The target is a DUF4911 domain-containing protein from Desulfonatronum, possibly a single domain of it. Its binding site is a largely helical surface where hydrophobic side chains lie among charged ones.

Target sequence: MSESNTGRGPRWSSRIYLRVDPGDIAVMKFFLEACDNLAFLSTISPHTAVARLVFAPDQEIEVRRFLHAVALETPWTEVWSCRGNEP

The starting design is an 85-residue minibinder that meets this site with two helices: NETEKKAERLLKRQVRITIYFALRMALLISRQKSELEEAIRSGASEEKIREIIKKYTEKKNMLIELYMILYNSFLKRMSKVMAQQ

This is the structural model for those sequences.
């Protein structure tokens, strides 16, 4: 009771899945690469414009700030996200 | 040397980013002007006019914040490069 041990261990990388038009993915990647090791963007489906951001859990606030700020240049919608060992 | 090459790459990238944002801000200002003129021409209410102004203010703030994120990252990376000499 005095400790919260879930048996899943420490969190690994956080993930956010995004829908971004294919023409905008390169632009978002350019801006992200200009950031100091904030996240890694990869294309899941080049034809359906689904991309994935992978980042260290302690970067969540800054990644979310980046996503909010970049939305005018590269509109996106969040498809799904995972912040560690939540089902 | 390797340090100078890395600093040059960072600077060149930041110059391109700065030029990009200047052009995007100018475009946003032009769009706001066009949308306001059309709203006034069509007799839009004061509330509608305020909504347009608010919308473009939010867009401008988003551009500024993105640029500041990138600029702060550039400053941090350049500082690290210079400190490793």
């Amino acid at each position: 009771m005095s400790e919260s041990n879930t048996g899943r261990g420490p969190r690994w990388s956080s993930r956010i899945y995004l829908r971004v038009d294919p023409g905008d993915i390169a632009v978002m990647k350019f801006f992200l690469e200009a950031c100091d090791n904030l996240a890694f963007l990869s294309t899941i489906s080049p034809h359906t414009a689904v991309a994935r951001l992978v980042f260290a859990p302690d970067q969540e606030i800054e990644v979310r700030r980046f996503l909010h700020a970049v939305a005018l240049e590269t509109p996106w919608t969040e498809v799904w996200s995972c912040r560690g060992n939540e089902p | 040397n390797e340090t100078e090459k890395k600093a040059e790459r960072l600077l060149k990238r930041q110059v391109r980013i700065t030029i990009y944002f200047a052009l995007r801000m100018a475009l946003l200002i032009s769009r706001q002007k066009s949308e306001l003129e059309e709203a006034i021409r069509s007799g839009a209410s004061e509330e509608k006019i305020r909504e347009i102004i608010k919308k473009y203010t939010e867009k401008k703030n988003m551009l500024i914040e993105l640029y500041m994120i990138l600029y702060n990252s550039f400053l941090k990376r350049m500082s690290k490069v210079m400190a490793q000499q």

All structures, and the effects of all changes, are computed predictions rather than measurements. Each round alters the baseline, the best design so far. Target residues are labelled as such, and all others belong to the binder.

Round 1 combines p.Tyr20Asn and p.Ile69Met. Tyr20, in helix 1, lies against target Phe31 and hydrogen-bonds to target Glu73, while Ile69, in helix 2, touches target Arg65. Predicted affinity falls, and the baseline stays. Met69 reaches target Glu62, Arg65 and Phe66, but Asn20 has no lasting partner, so losing the aromatic ring and its hydrogen bond probably outweighs any gain.

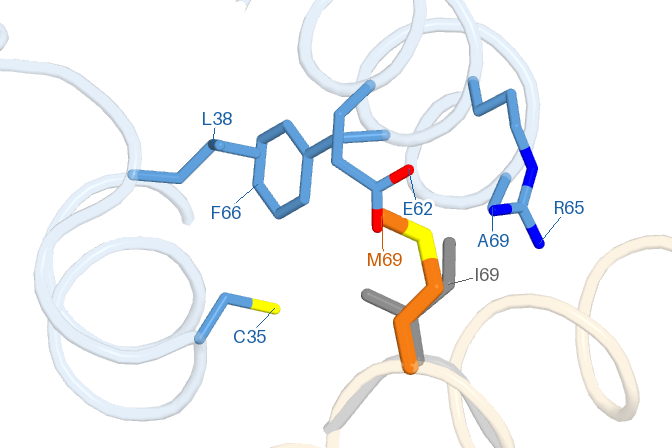
The p.Ile69Met change, old side chain gray and new orange, with target residues including Glu62, Arg65 and Phe66 in blue. Only one of the repeated predictions is pictured each time, with dashes for its possible hydrogen bonds; some don't hold up in repeat predictions, and the text doesn't count them.

Round 2 pairs p.Ile69Met, beside target Arg65, with p.Lys55Arg, at a helix 2 position lacking steady contact. The pair is predicted to strengthen binding and enters the baseline. Arg55 stays unengaged, whereas Met69 again spreads across target Glu62, Arg65 and Phe66. Methionine's flexible reach is the likelier cause, though neither change is tested alone.

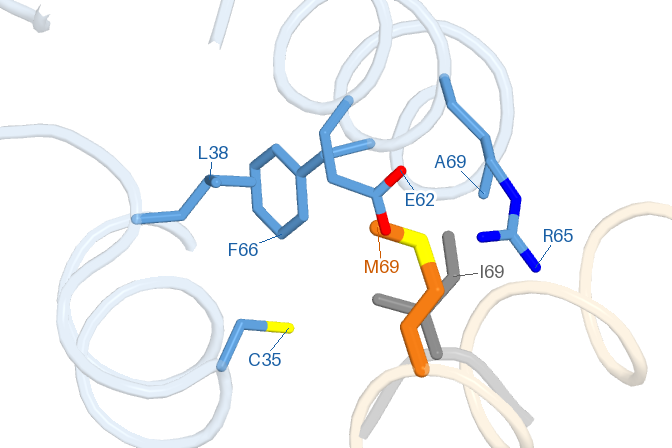
The p.Ile69Met change near target Glu62, Arg65 and Phe66.

Round 3 makes p.Lys59His in helix 2, where the lysine rests on target Leu72. By the model, this variant is much less likely to bind, and it is dropped. His59 still meets target Leu72, but a short polar ring may cover a leucine less well than lysine's long hydrocarbon stem.

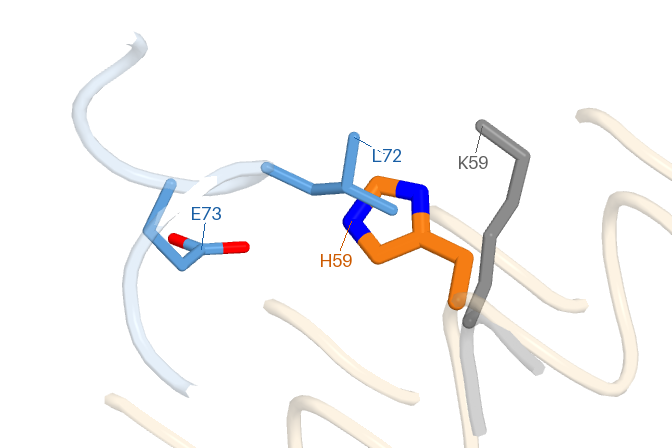
The p.Lys59His change beside target Leu72 and Glu73.

Round 4 replaces the same lysine on target Leu72 through p.Lys59Tyr. Predicted affinity rises, and Tyr59 is kept. It too touches target Leu72, and neighboring contacts shift much as with histidine, so contacts alone hardly explain the difference. Tyrosine's larger nonpolar face plausibly suits the leucine better.

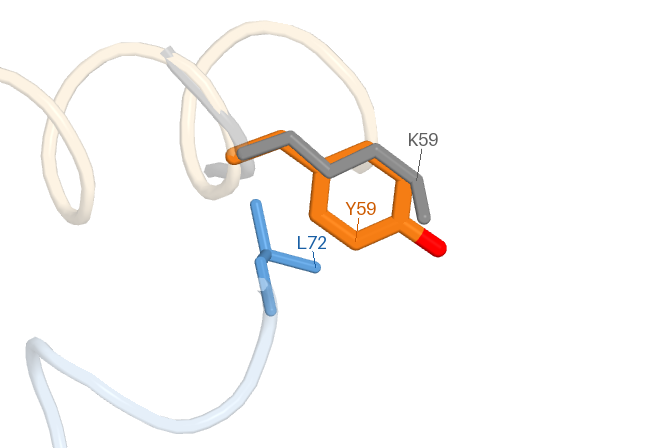
The p.Lys59Tyr change beside target Leu72.

Round 5 introduces p.Glu65Ala, p.Leu66Trp and p.Leu70Ile in helix 2. Glu65 forms a salt bridge with target Arg65; Leu66 nestles among target Phe31, Phe66, Ala69 and Val70; Leu70 meets target Phe31, Ala34 and Cys35. The set is predicted to destabilize the complex severely and is discarded. No reliable binding arrangement emerges. Tryptophan may be too bulky for the hydrophobic hollow, but its effect cannot be separated from the others.

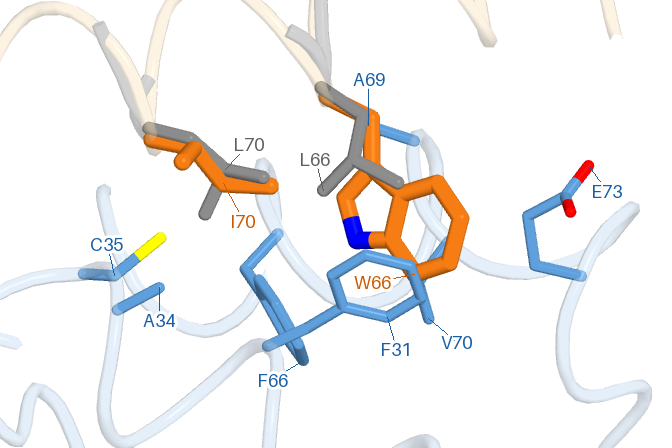
The p.Leu66Trp and p.Leu70Ile changes, overlaid on the earlier pose, near target Phe31, Cys35, Phe66 and Val70.

Round 6 tries p.Met62Gly and p.Leu63Met, also in helix 2. Met62 covers target His68, Ala71 and Leu72, and Leu63 touches target Glu73. Predicted affinity falls sharply, so neither is kept. Gly62 only grazes target Ala69, and Met63 scarcely reaches target Glu73. Glycine removes a hydrophobic side chain and tends to loosen helices, either of which could contribute.

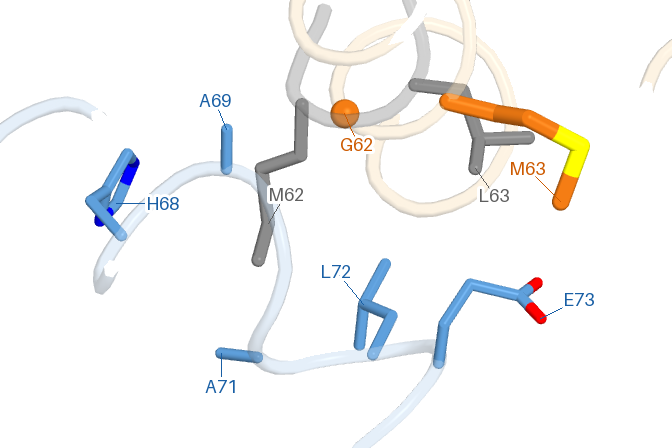
The p.Met62Gly and p.Leu63Met changes opposite target His68, Ala71, Leu72 and Glu73.

Round 7 tests p.Leu70Ala alone, shortening the side chain that lies against target Phe31, Ala34 and Cys35. This is predicted to weaken binding, and leucine stays. Ala70 retains only target Ala34, suggesting that the position needs enough length to span the hydrophobic patch.

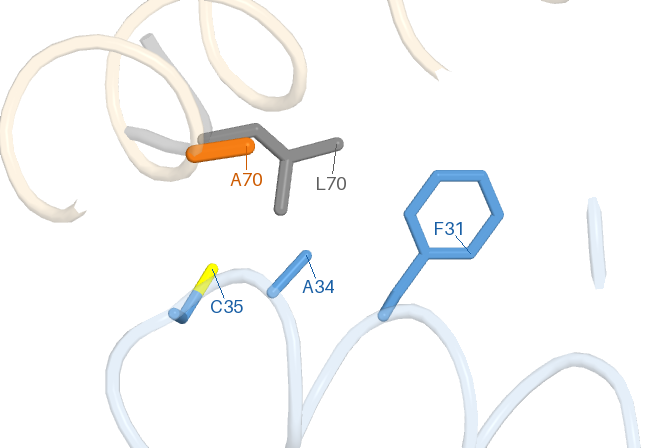
The p.Leu70Ala change by target Phe31, Ala34 and Cys35.

Round 8 brings together p.Ile17Val, p.Phe21Tyr and p.Arg77Lys. In helix 1, Ile17 sits on target Phe30 and Phe21 on target Phe31; in helix 2, Arg77 brushes target Glu33 and Asp36. The trio is predicted to diminish binding greatly and is set aside. Val17 keeps its partner and Lys77 gains a salt bridge to target Asp36, but Tyr21 loses its hold on target Phe31. The new charge pair apparently cannot offset poorer packing on the phenylalanines.

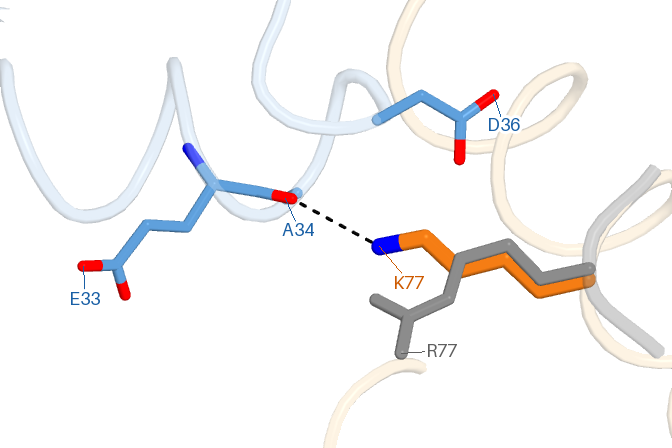
The p.Arg77Lys change near target Glu33, Ala34 and Asp36.

Round 9 joins p.Met62Gly to p.Met68Glu. Met62 lies over target His68, Ala71 and Leu72, while Met68, on the same helix, has no steady partner. Binding becomes far less likely, by the model, and the baseline stands. Gly62 just skims target Leu72, and Glu68 stays unengaged. Both glycine variants fare poorly, which implicates the loss of Met62 without isolating it.

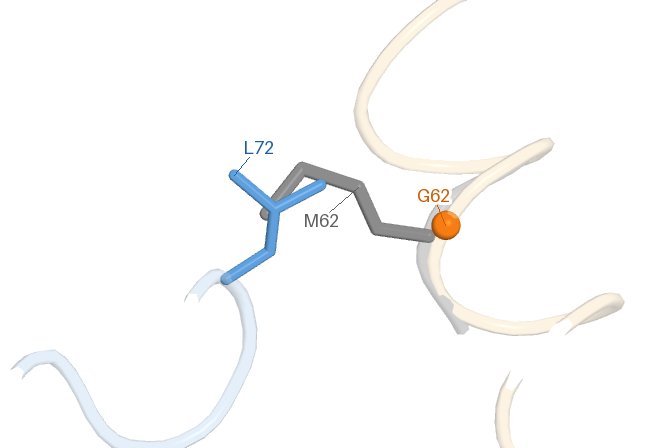
The p.Met62Gly change near target Leu72, with the old binder overlaid on the new pose.

Round 10 applies p.Arg13Lys and p.Glu58Gln. Arg13, in helix 1, leans on target Phe30 and Ala34; Glu58, in helix 2, hydrogen-bonds to target His68. Predicted affinity is essentially unchanged, and the baseline is retained. Lys13 keeps target Phe30, while Gln58 makes only faint contact with target His68. That hydrogen bond seems dispensable, and lysine appears a fair substitute for arginine.

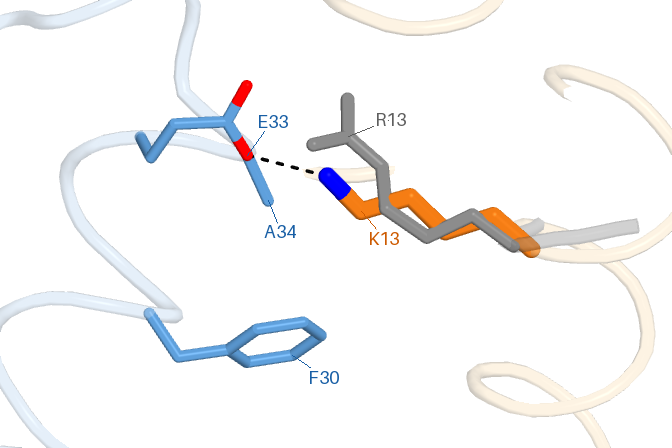
The p.Arg13Lys change beside target Phe30, Glu33 and Ala34.

Round 11 makes p.Arg13Gln, p.Leu66Phe and p.Leu70Met. Arg13 contacts target Phe30 and Ala34, and the two leucines occupy the hydrophobic surface around target Phe31. The complex is predicted to be strongly destabilized, so all three are dropped. Gln13 loses target Phe30 and Met70 loses target Ala34, while the binder's Phe66 keeps the leucine's partners and adds target Glu73. More contact need not mean better fit: the ring may crowd the interface, though any of the changes could be responsible.

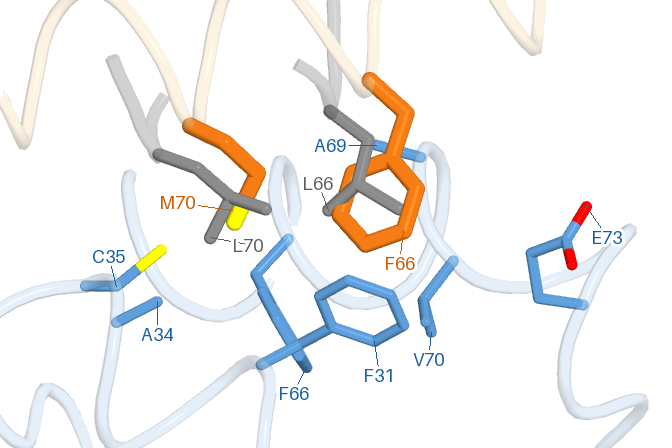
The p.Leu66Phe and p.Leu70Met changes among target Phe31, Cys35, Phe66 and Glu73.

Round 12 couples p.Arg13Met with p.Ile17Val. Both original residues touch target Phe30, and Arg13 also meets target Ala34. Predicted affinity falls steeply, leaving the baseline in place. Met13 touches target Phe30, Glu33 and Ala34, and Val17 still reaches target Phe30, so the contacts offer little explanation. Losing positive charge near target Glu33, or bulk at position 17, may matter.

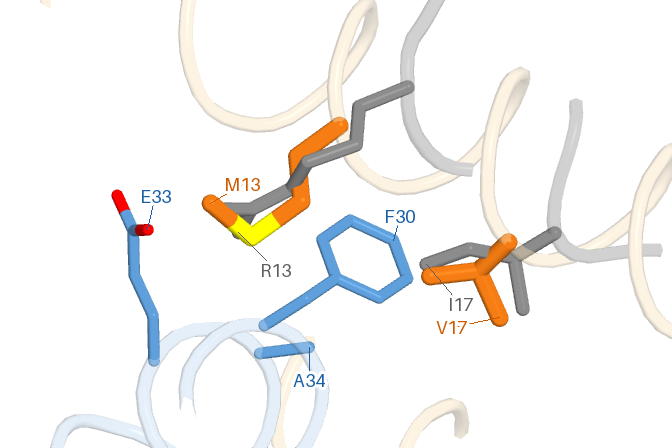
The p.Arg13Met and p.Ile17Val changes facing target Phe30, Glu33 and Ala34.

Round 13 introduces p.Ser30Ala, p.Tyr59Ala and p.Leu70Ala. Ser30, in helix 1, has no lasting contact, Tyr59 covers target Leu72, and Leu70 spans target Phe31, Ala34 and Cys35. Together they are predicted to diminish binding and are not kept. Ala30 remains unengaged, Ala59 hardly reaches target Leu72, and Ala70 holds only target Ala34. Since p.Leu70Ala is unfavorable alone, it could account for much of this.

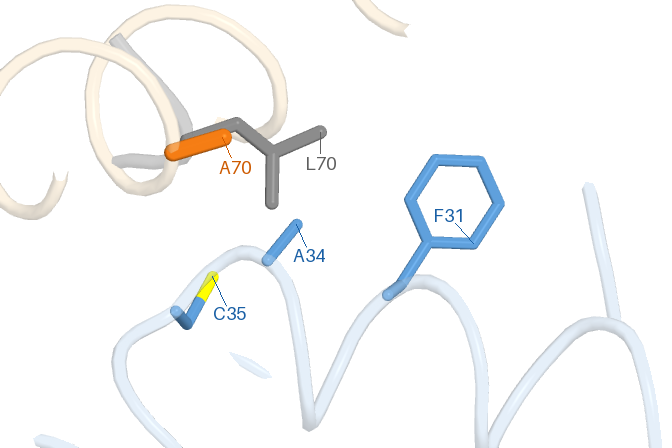
The p.Leu70Ala change facing target Phe31, Ala34 and Cys35.

Round 14 combines p.Arg16Ala, p.Glu65Thr and p.Lys76Arg. Glu65 pairs with target Arg65 and touches target Ala69; neither Arg16 in helix 1 nor Lys76 in helix 2 has a steady partner. The combination is predicted to boost binding and becomes the baseline. Thr65 gives up the salt bridge but rests against both target residues, Arg76 forms a salt bridge with Asp36 in a target loop, and Ala16 stays unengaged. Arginine's longer reach may help, although no single change can take the credit.

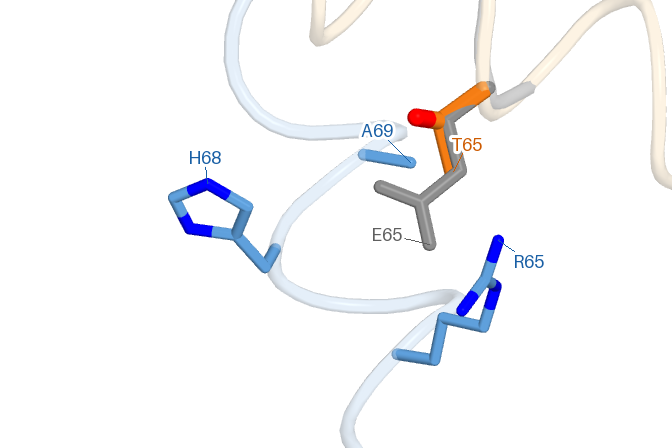
The p.Glu65Thr change near target Arg65, His68 and Ala69.

Round 15 tests p.Tyr59Met, replacing the ring on target Leu72. The variant is about as likely to bind, by the model, and tyrosine stays. Met59 covers the same leucine, which suggests that ample nonpolar surface matters more here than aromaticity.

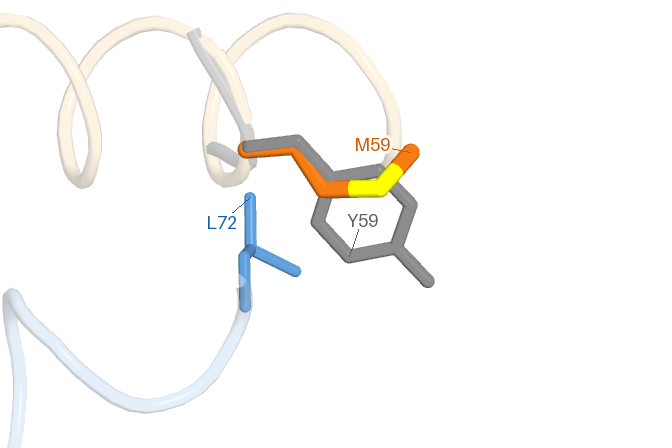
The p.Tyr59Met change beside target Leu72.

Round 16 makes p.Leu28Ala, p.Arg76Ala and p.Arg77Tyr. Leu28, in helix 1, grazes target Leu72; Arg76 forms its salt bridge with target Asp36, which Arg77 lightly touches. These changes are predicted to weaken binding greatly and are rejected. The binder cannot be placed with confidence, so new contacts are unknown. Removing both positive charges beside the aspartate is one plausible cause.

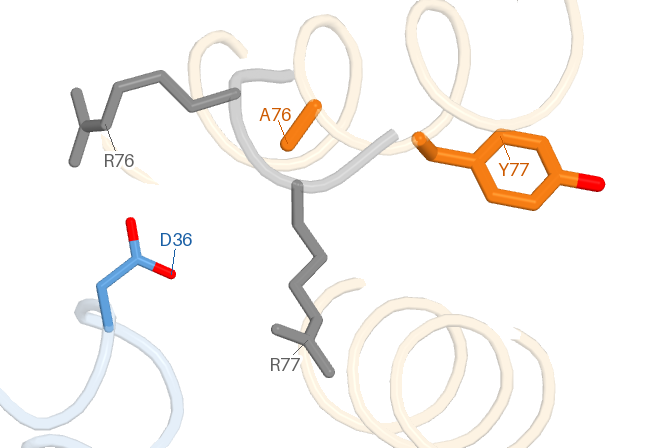
The p.Arg77Tyr and p.Arg76Ala changes, overlaid on the earlier pose, near target Asp36.

The best design overall comes from round 14 and carries p.Arg16Ala, p.Lys55Arg, p.Lys59Tyr, p.Glu65Thr, p.Ile69Met and p.Lys76Arg. By the model, it is far more likely to bind than the start, and its interface is predicted with confidence.

Final sequence: NETEKKAERLLKRQVAITIYFALRMALLISRQKSELEEAIRSGASEEKIREIIKRYTEYKNMLITLYMMLYNSFLRRMSKVMAQQ

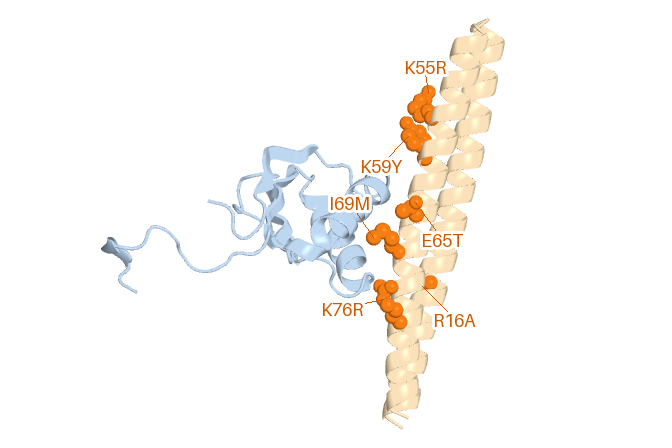
The whole final complex, target pale blue and binder pale orange, with side chains that differ from the start as orange spheres.

For this target, the predictions favor a closely fitted hydrophobic center with complementary charges around it. On helix 1, Ile17 covers target Phe30, Tyr20 and Phe21 meet target Phe31, and Tyr20 and Arg24 supply a hydrogen bond and a salt bridge to target Glu73. On helix 2, they favor tyrosine or methionine at 59 and methionine at 62 over target Leu72, leucines at 63, 66 and 70, and methionine at 69 reaching target Phe66. At the edges, they suggest arginine or lysine at 13 near target Glu33 and arginine at 76 for target Asp36, while position 65 can do without a charge.

The clearest things to avoid are histidine at 59 and alanine at 70, each tested alone. On the less direct evidence of combined changes, the predictions also disfavor glycine at 62, aromatic bulk at 66, smaller side chains at 17 and 20, tyrosine at 21, and removing the positive charges that face the target's acidic edge.